The target was a copper binding protein from the bacterium Candidatus Ishikawaella capsulata, or possibly one domain of it. Its site combined a helical face with neighboring loops and strands, and the binder was a nanobody of 118 residues.

Target sequence: MAYLTKEIYLMEVQSAIIVWCTVPDQATAEMLAKETLKEKITTCVTILPHVKSIYLWENNIVTSDELQMLFKGNACHQQELFKLIKKLHPYKLPEIFSILIDSGEAKYLTWLY

Starting nanobody: QVQLQESGGGLVQAGGSLRLSCAASGTDISENSTGWYRQAPGKEREFVATIYTSDIPYYADSVKGRFTISRDNAKNTVYLQMNSLKPEDTAVYYCAVLNPFIRSTRYWGQGTQVTVSS

Computed backbone of the complex, before any changes:
């Protein structure tokens, strides 16, 4: 009973997120990855090369070639991570949002924390 | 209308130095990322260096330690100091300013030739 309650409590305190952010080029992706890792507000940054973003801008369809960044880490750093990415990002309206990781392999999640 | 004018290119012997300038009009380089790219004959345009509005510079591995990007906001001008030049640095060098609204879109200059002889 007590050890089960402790395990449930630990699970509820720790959670992991993925912050999604698109960038215009490899240089920006590497700069953001390095700066956020230096601050220890993210644990692992995955960069997906060569994506296309298709969107409306001032009633015109625009296609942009970009890279997709995934910043993985402890949810407790979310707001600090958003602020740093926005501060350093070269776009005026950058894509920055988070997705909660519902579950994952336990040792991997412990390492992200 | 955004216009970018590169200058400072030329012929230089290996080991020498050049300083490139990119004078901008129609955009404020203090508010927009500015970078340098280069294109050698028969090759694709490649990234050289950029300076972000935070003043953080970033360099391609092939030029790190030899090239320095900087800017003078009062003159609306970005510079590329190129030291320890090698024949493989021979290319047309282009200045580019990132469009802050339309993602991945850049305004480009006309380019300046840099030739490094052995």
């Amino acid at each position: 009973m007590a050890y089960l309650t402790k395990e449930i409590y630990l699970m509820e305190v720790q959670s992991a997120i993925i912050v999604w952010c698109t960038v215009p080029d490899q240089a920006t992706a590497e700069m953001l990855a390095k700066e956020t890792l230096k601050e220890k507000i993210t644990t692992c940054v995955t960069i997906l090369p060569h994506v296309k973003s298709i969107y409306l801008w001032e009633n015109n369809i625009v296609t942009s070639d970009e890279l997709q960044m995934l910043f993985k880490g402890n949810a407790c750093h979310q707001q600090e991570l958003f602020k740093l990415i926005k501060k350093l990002h070269p776009y005026k309206l950058p894509e920055i949002f988070s997705i909660l990781i519902d579950s994952g392999e336990a040792k991997y999640l412990t390492w992200l924390y | 209308q955004v216009q970018l004018q590169e200058s400072g290119g030329g012929l230089v012997q290996a080991g020498g130095s050049l300083r490139l300038s990119c004078a901008a009009s129609g955009t404020d380089i203090s508010e927009n990322s500015t970078g340098w790219y280069r294109q050698a004959p028969g090759k694709e345009r490649e990234f050289v260096a950029t300076i972000y509005t935070s003043d953080i510079p970033y360099y391609a591995d092939s030029v790190k330690g030899r090239f320095t990007i900087s800017r003078d906001n009062a003159k609306n001008t970005v510079y590329l100091q190129m030291n320890s030049l090698k024949p493989e640095d021979t290319a047309v060098y282009y200045c580019a300013v990132l469009n802050p609204f339309i993602r991945s879109t850049r305004y480009w200059g006309q380019g300046t030739q840099v030739t490094v002889s052995s």

Every structure and outcome here came from computation, not measurement. Residues are numbered sequentially along each chain, without an antibody numbering scheme.

At the start, the nanobody's CDR2 loop lay against the target helix bearing Thr28, Met31 and Glu35. CDR3 covered target Pro24, Asp25 and the loop from Pro90 to Lys92, and reached the adjacent strands.

The first mutant had proline in place of Ser33, arginine in place of Tyr58 and valine in place of Pro100. Ser33, in CDR1, had grazed target Pro90, and Pro100 had shared a backbone hydrogen bond with target Lys92. Tyr58 had rested on target Ala27, Glu30 and Met31, hydrogen bonding to Glu30 and Lys34. Engineered into the starting design, the swaps greatly loosened predicted binding. No reliable pose emerged, and the blame could not be divided among them.

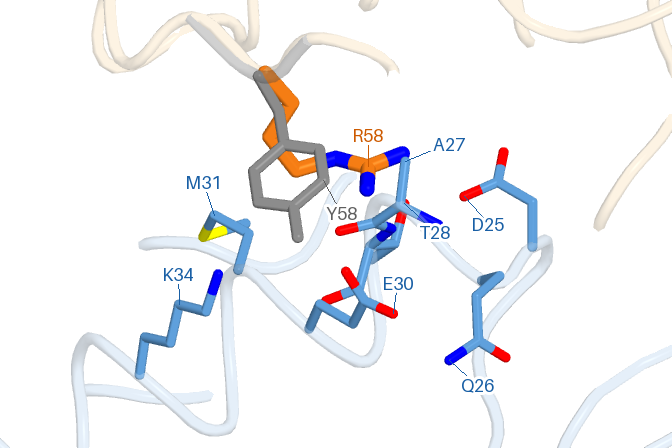
Arginine (orange) in place of Tyr58 (gray), overlaid on the earlier pose, with target residues including Glu30, Met31 and Lys34 in blue. Here and below, any dashes link polar atoms that lie close in one sampled model; the discussion ignores those that don't recur across predictions.

Next came histidine in place of Asn32, leucine in place of Ile56 and valine in place of Leu98. Asn32 had made no steady contact, Ile56 had touched target Glu35, and Leu98 had sat against target Pro24, Pro90 and Tyr91. In sum, this was a predicted setback. Leu56 added target Met31 and Leu88, but Val98 lost target Pro24, so shortening that CDR3 side chain may have outweighed the extra packing.

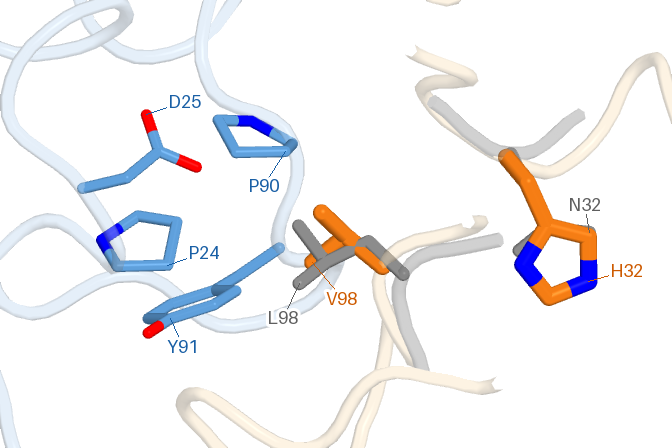
Valine in place of Leu98 and histidine in place of Asn32, with target Pro24, Pro90 and Tyr91.

Another mutant put lysine in place of Tyr52 and proline in place of Ile56, the neighbor of target Glu35. Tyr52 had hydrogen bonded to the side chain and backbone of target Thr28 while nestling against Met31 and Pro90. Modelled association was strongly disfavored relative to the starting design, and the binder could not be placed with confidence. Losing the ring, distorting CDR2 with proline, or both could have been responsible.

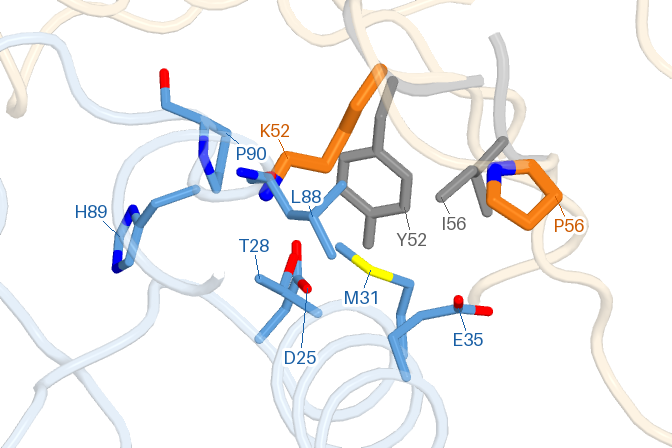
Lysine in place of Tyr52 and proline in place of Ile56, overlaid on the earlier pose beside target Thr28, Met31 and Glu35.

Alanine in place of Ser54, isoleucine in place of Leu98 and glycine in place of Ser104 followed. Ser54 had brushed target Leu88, and Leu98 had met target Pro24, Pro90 and Tyr91. Ser104 had touched target Pro24 and hydrogen bonded to Asp65 and Tyr91. With these swaps, the nanobody was predicted to be a stronger binder, and all three were kept. Ala54 now met target Lys87, Ile98 held both target prolines, and Gly104 retained only a backbone bond to target Tyr91. Binder Ile56 shifted onto target Met31, and binder Arg103 gained hydrogen bonds to target Thr22 and Ser53. The loops may have settled better, though no single swap could yet be credited.

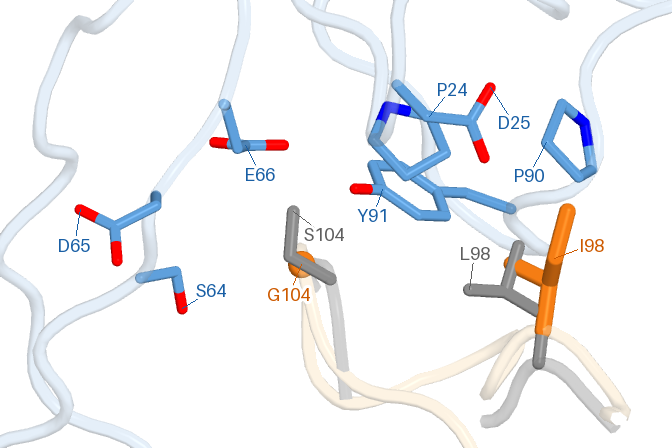
Glycine in place of Ser104 and isoleucine in place of Leu98, with target Pro24, Asp65, Pro90 and Tyr91.

Phenylalanine then went in place of Ile56, which had leaned on target Met31. Engineered into the best design so far, the swap tightened predicted binding and was carried forward. The ring spanned target Met31, Glu35 and Leu88. Burying more of this partly nonpolar patch probably outweighed the hydrogen bond lost between binder Tyr58 and target Glu30.

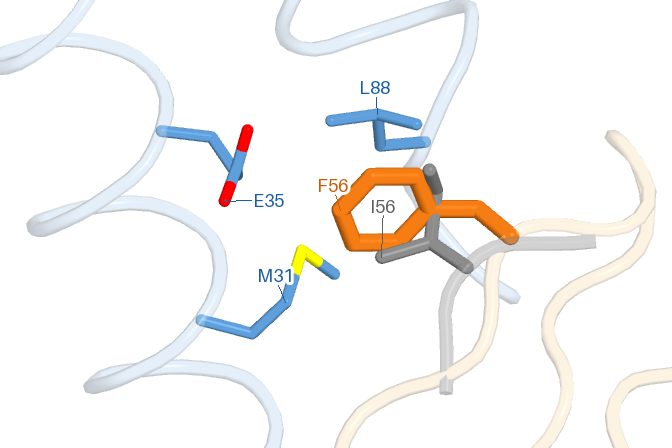
Phenylalanine in place of Ile56, with target Met31, Glu35 and Leu88.

The next mutant had asparagine in place of Tyr52, the partner of target Thr28, Met31 and Pro90. The prediction amounted to a large setback. Asn52 bonded only to the backbone of target Lys87, and binder Ala54 and Tyr58 lost packing too. A short amide apparently could not supply tyrosine's reach or flat surface.

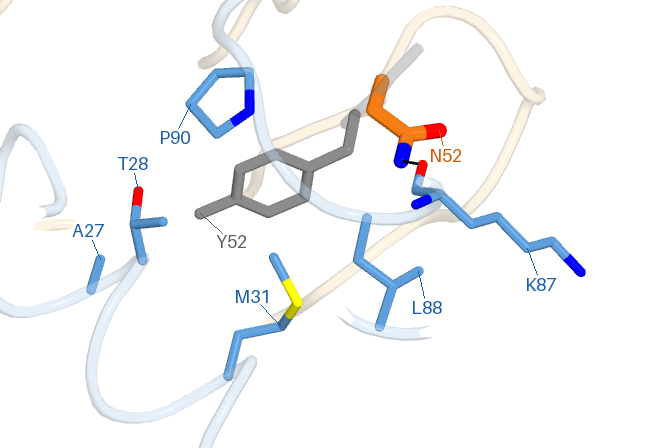
Asparagine in place of Tyr52, with target Thr28, Met31, Lys87 and Pro90.

Glycine was tried in place of Phe56, which had covered target Met31, Glu35 and Leu88. Computed association was heavily disfavored relative to the best design so far, with no dependable pose. Removing the side chain probably left the patch uncovered and may have made CDR2 too flexible.

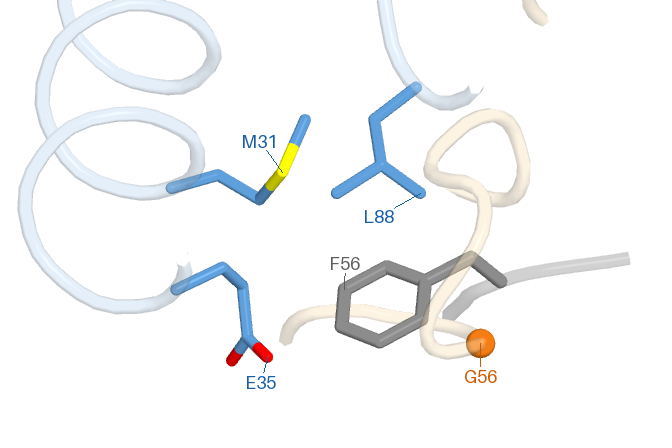
Glycine in place of Phe56, overlaid on the earlier pose beside target Met31, Glu35 and Leu88.

Aspartate went in place of Tyr58, which had lain along target Ala27, Glu30, Met31 and Lys34 and hydrogen bonded to that lysine. Carrying it, the nanobody was expected to be a weaker binder. Asp58 touched only target Met31. It was probably too short to cover the helix, and target Glu30 may have repelled its charge.

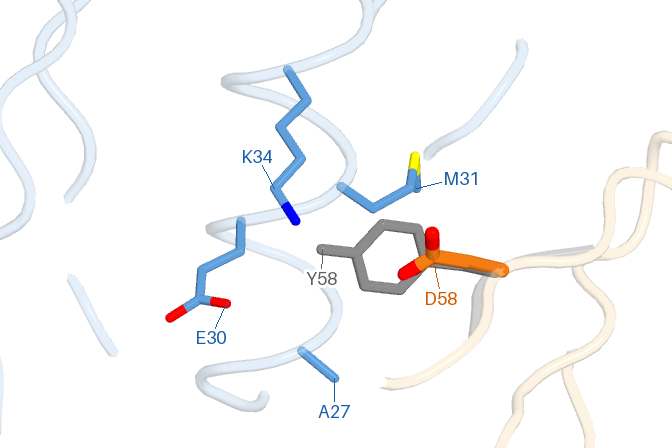
Aspartate in place of Tyr58, with target Ala27, Glu30, Met31 and Lys34.

A double mutant had isoleucine in place of both Tyr52 and Ala54. The tyrosine had engaged target Thr28, Met31 and Pro90, and the alanine target Lys87. Built into the best design so far, the pair sharply loosened modelled binding. Ile54 still met target Lys87, but Ile52 touched only target Leu88, and binder Tyr58 lost its bond to target Lys34. The likelier culprit was position 52, where a purely nonpolar side chain could not replace the hydrogen bonds.

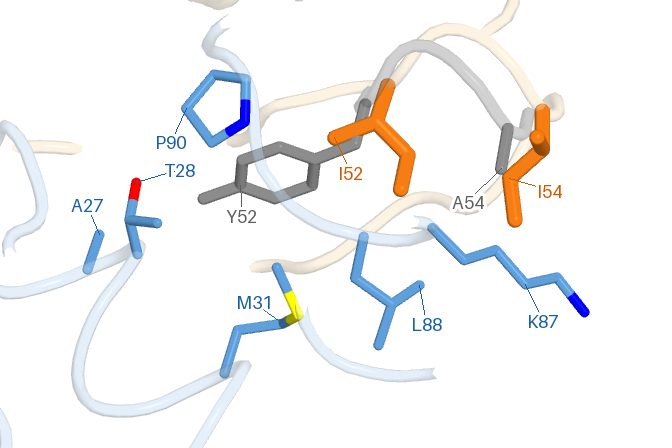
Isoleucine in place of Tyr52 and Ala54, with target Thr28, Met31, Lys87 and Leu88.

Phenylalanine in place of Tyr52 came with histidine in place of Gly104. The old residues had hydrogen bonded to target Thr28 and Tyr91, respectively. The computed result was a severe setback, without a trustworthy pose. Phenylalanine lacks only tyrosine's hydroxyl, which hinted that this group mattered, but crowding by the histidine was also possible.

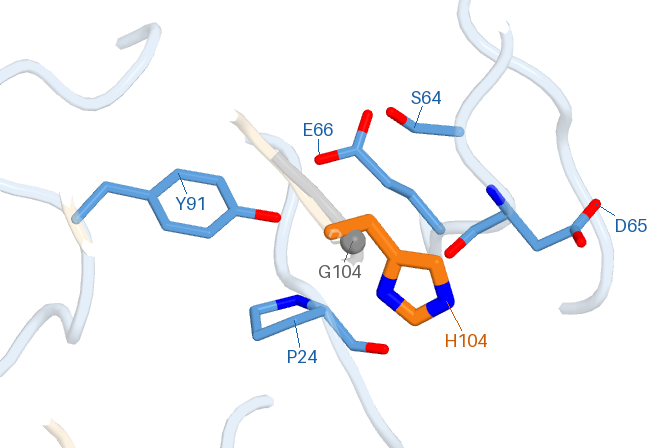
Histidine in place of Gly104, with target Pro24, Asp65 and Tyr91.

Leucine in place of Ile98, which had rested on target Pro24 and Pro90, restored the starting residue there. Predicted association was disfavored relative to the best design so far. Leu98 added target Tyr91, yet binder Arg103 lost a salt bridge to target Glu95. Isoleucine's branching near the backbone may have positioned CDR3 better, a reminder to look beyond the swapped residue's own contacts.

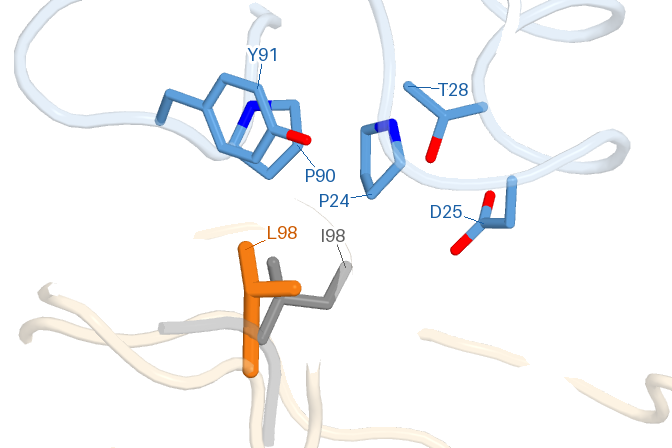
Leucine in place of Ile98, with target Pro24, Pro90 and Tyr91.

Asparagine then went in place of Gly104, whose backbone had bonded to target Tyr91. This nanobody was predicted to bind about as well as the best design so far, and glycine stayed. Asn104 kept that bond and reached target Pro24 and Asp65. However, binder Ile98 lost target Pro24, and binder Arg103 lost target Ser53 and Glu95, so gains and losses plausibly cancelled.

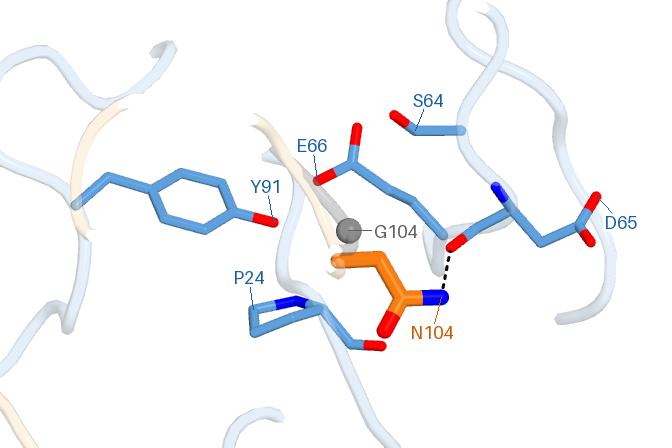
Asparagine in place of Gly104, with target Pro24, Asp65 and Tyr91.

Another mutant combined lysine in place of Ser33, proline in place of Phe56 and tyrosine in place of Arg106. Ser33 had skimmed target Pro90, Phe56 had covered the patch around target Met31, and Arg106 had formed a salt bridge with target Asp25. Together, the swaps greatly loosened predicted binding and left no convincing pose. Losing Phe56 was a plausible cause, given the glycine result there, though the others could have contributed.

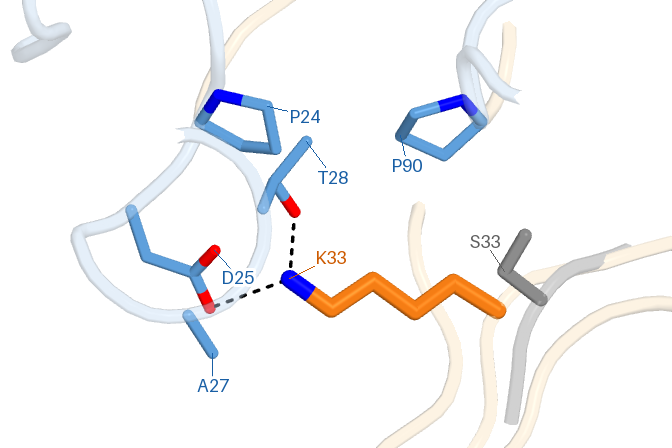
Lysine in place of Ser33, with target Pro24, Thr28 and Pro90.

Lysine in place of Thr105 was paired with histidine in place of Arg106. Thr105 had lacked a lasting contact, while Arg106 had paired with target Asp25. The prediction was an improvement, and both swaps were kept. His106 lay against target Pro24 and Asp25 and hydrogen bonded to the aspartate, whereas Lys105 found no steady partner. The ring's closer fit may have helped, but so might lysine's charge acting at a distance.

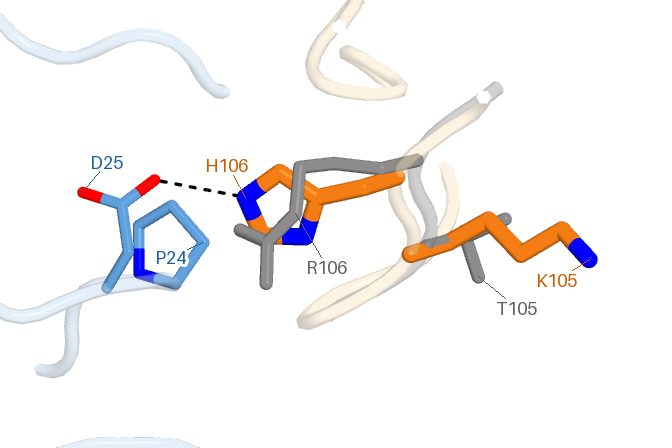
Histidine in place of Arg106 and lysine in place of Thr105, with target Pro24 and Asp25.

Aspartate was tried in place of Thr53, which had only just reached target His89. Modelled association was on par with the best design so far, so threonine stayed. Asp53 formed a salt bridge with target Lys92, while binder Ile102 lost contact with target Trp57. That loss, or the cost of stripping water from the charges, may have offset the new pairing.

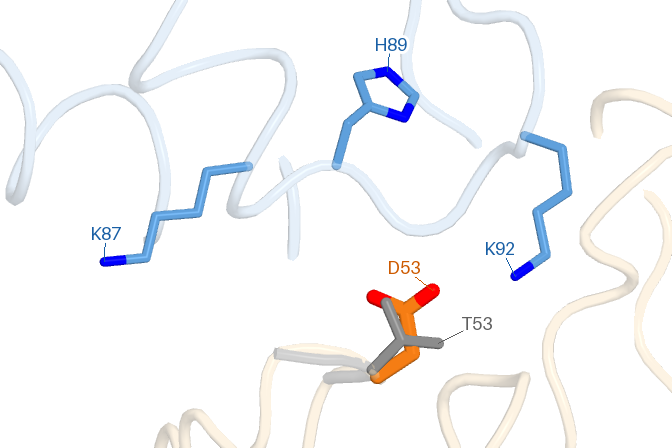
Aspartate in place of Thr53, with target Lys87, His89 and Lys92.

Arginine in place of Tyr52 came with serine in place of Gly104 and valine in place of His106. The old residues had hydrogen bonded to target Thr28, Tyr91 and Asp25, respectively. Carrying these swaps, the nanobody was expected to be a far weaker binder, and its position was unresolved. This matched every other loss of Tyr52, although the three effects could not be separated.

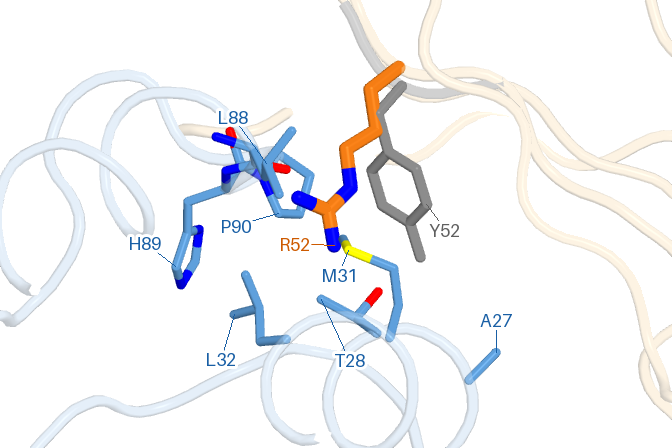
Arginine in place of Tyr52, overlaid on the earlier pose beside target Thr28, Met31 and Pro90.

The best design overall differed from the start by carrying Ala54, Phe56, Ile98, Gly104, Lys105 and His106. It was predicted to bind far better, through a confidently modelled interface.

Final nanobody: QVQLQESGGGLVQAGGSLRLSCAASGTDISENSTGWYRQAPGKEREFVATIYTADFPYYADSVKGRFTISRDNAKNTVYLQMNSLKPEDTAVYYCAVINPFIRGKHYWGQGTQVTVSS

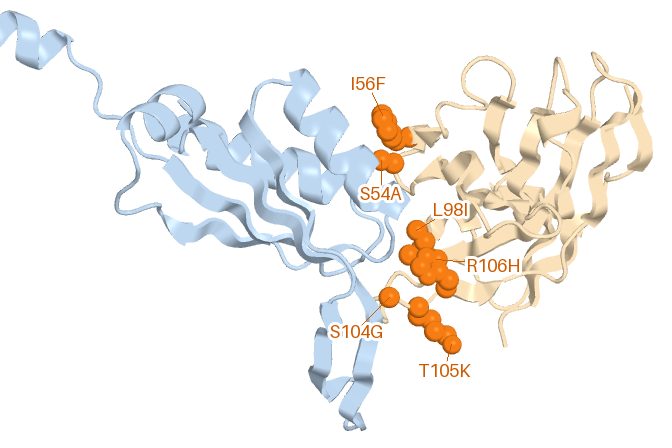
The final complex, with the target pale blue, the binder pale orange and the changed side chains as orange spheres.

On the target's helical face, the predictions favored three aromatic binder residues: Tyr52 to pack and hydrogen bond at target Thr28, Phe56 to cover target Met31 and Leu88, and Tyr58 to reach target Glu30 and Lys34. In CDR3, they favored isoleucine over leucine at position 98, against target Pro24 and Pro90, and His106 at target Asp25 when accompanied by Lys105. Position 104 accepted glycine or asparagine. Binder Pro100 through Arg103 held target Lys92, Trp57 and the acidic Glu66 and Glu95, though none of those four binder residues was swapped alone. The predictions argued against replacing Tyr52, stripping the side chain from position 56 or putting aspartate at 58, and less certainly against proline at 56. They also gave no reward for a new contact or salt bridge when CDR3 lost part of its hold elsewhere.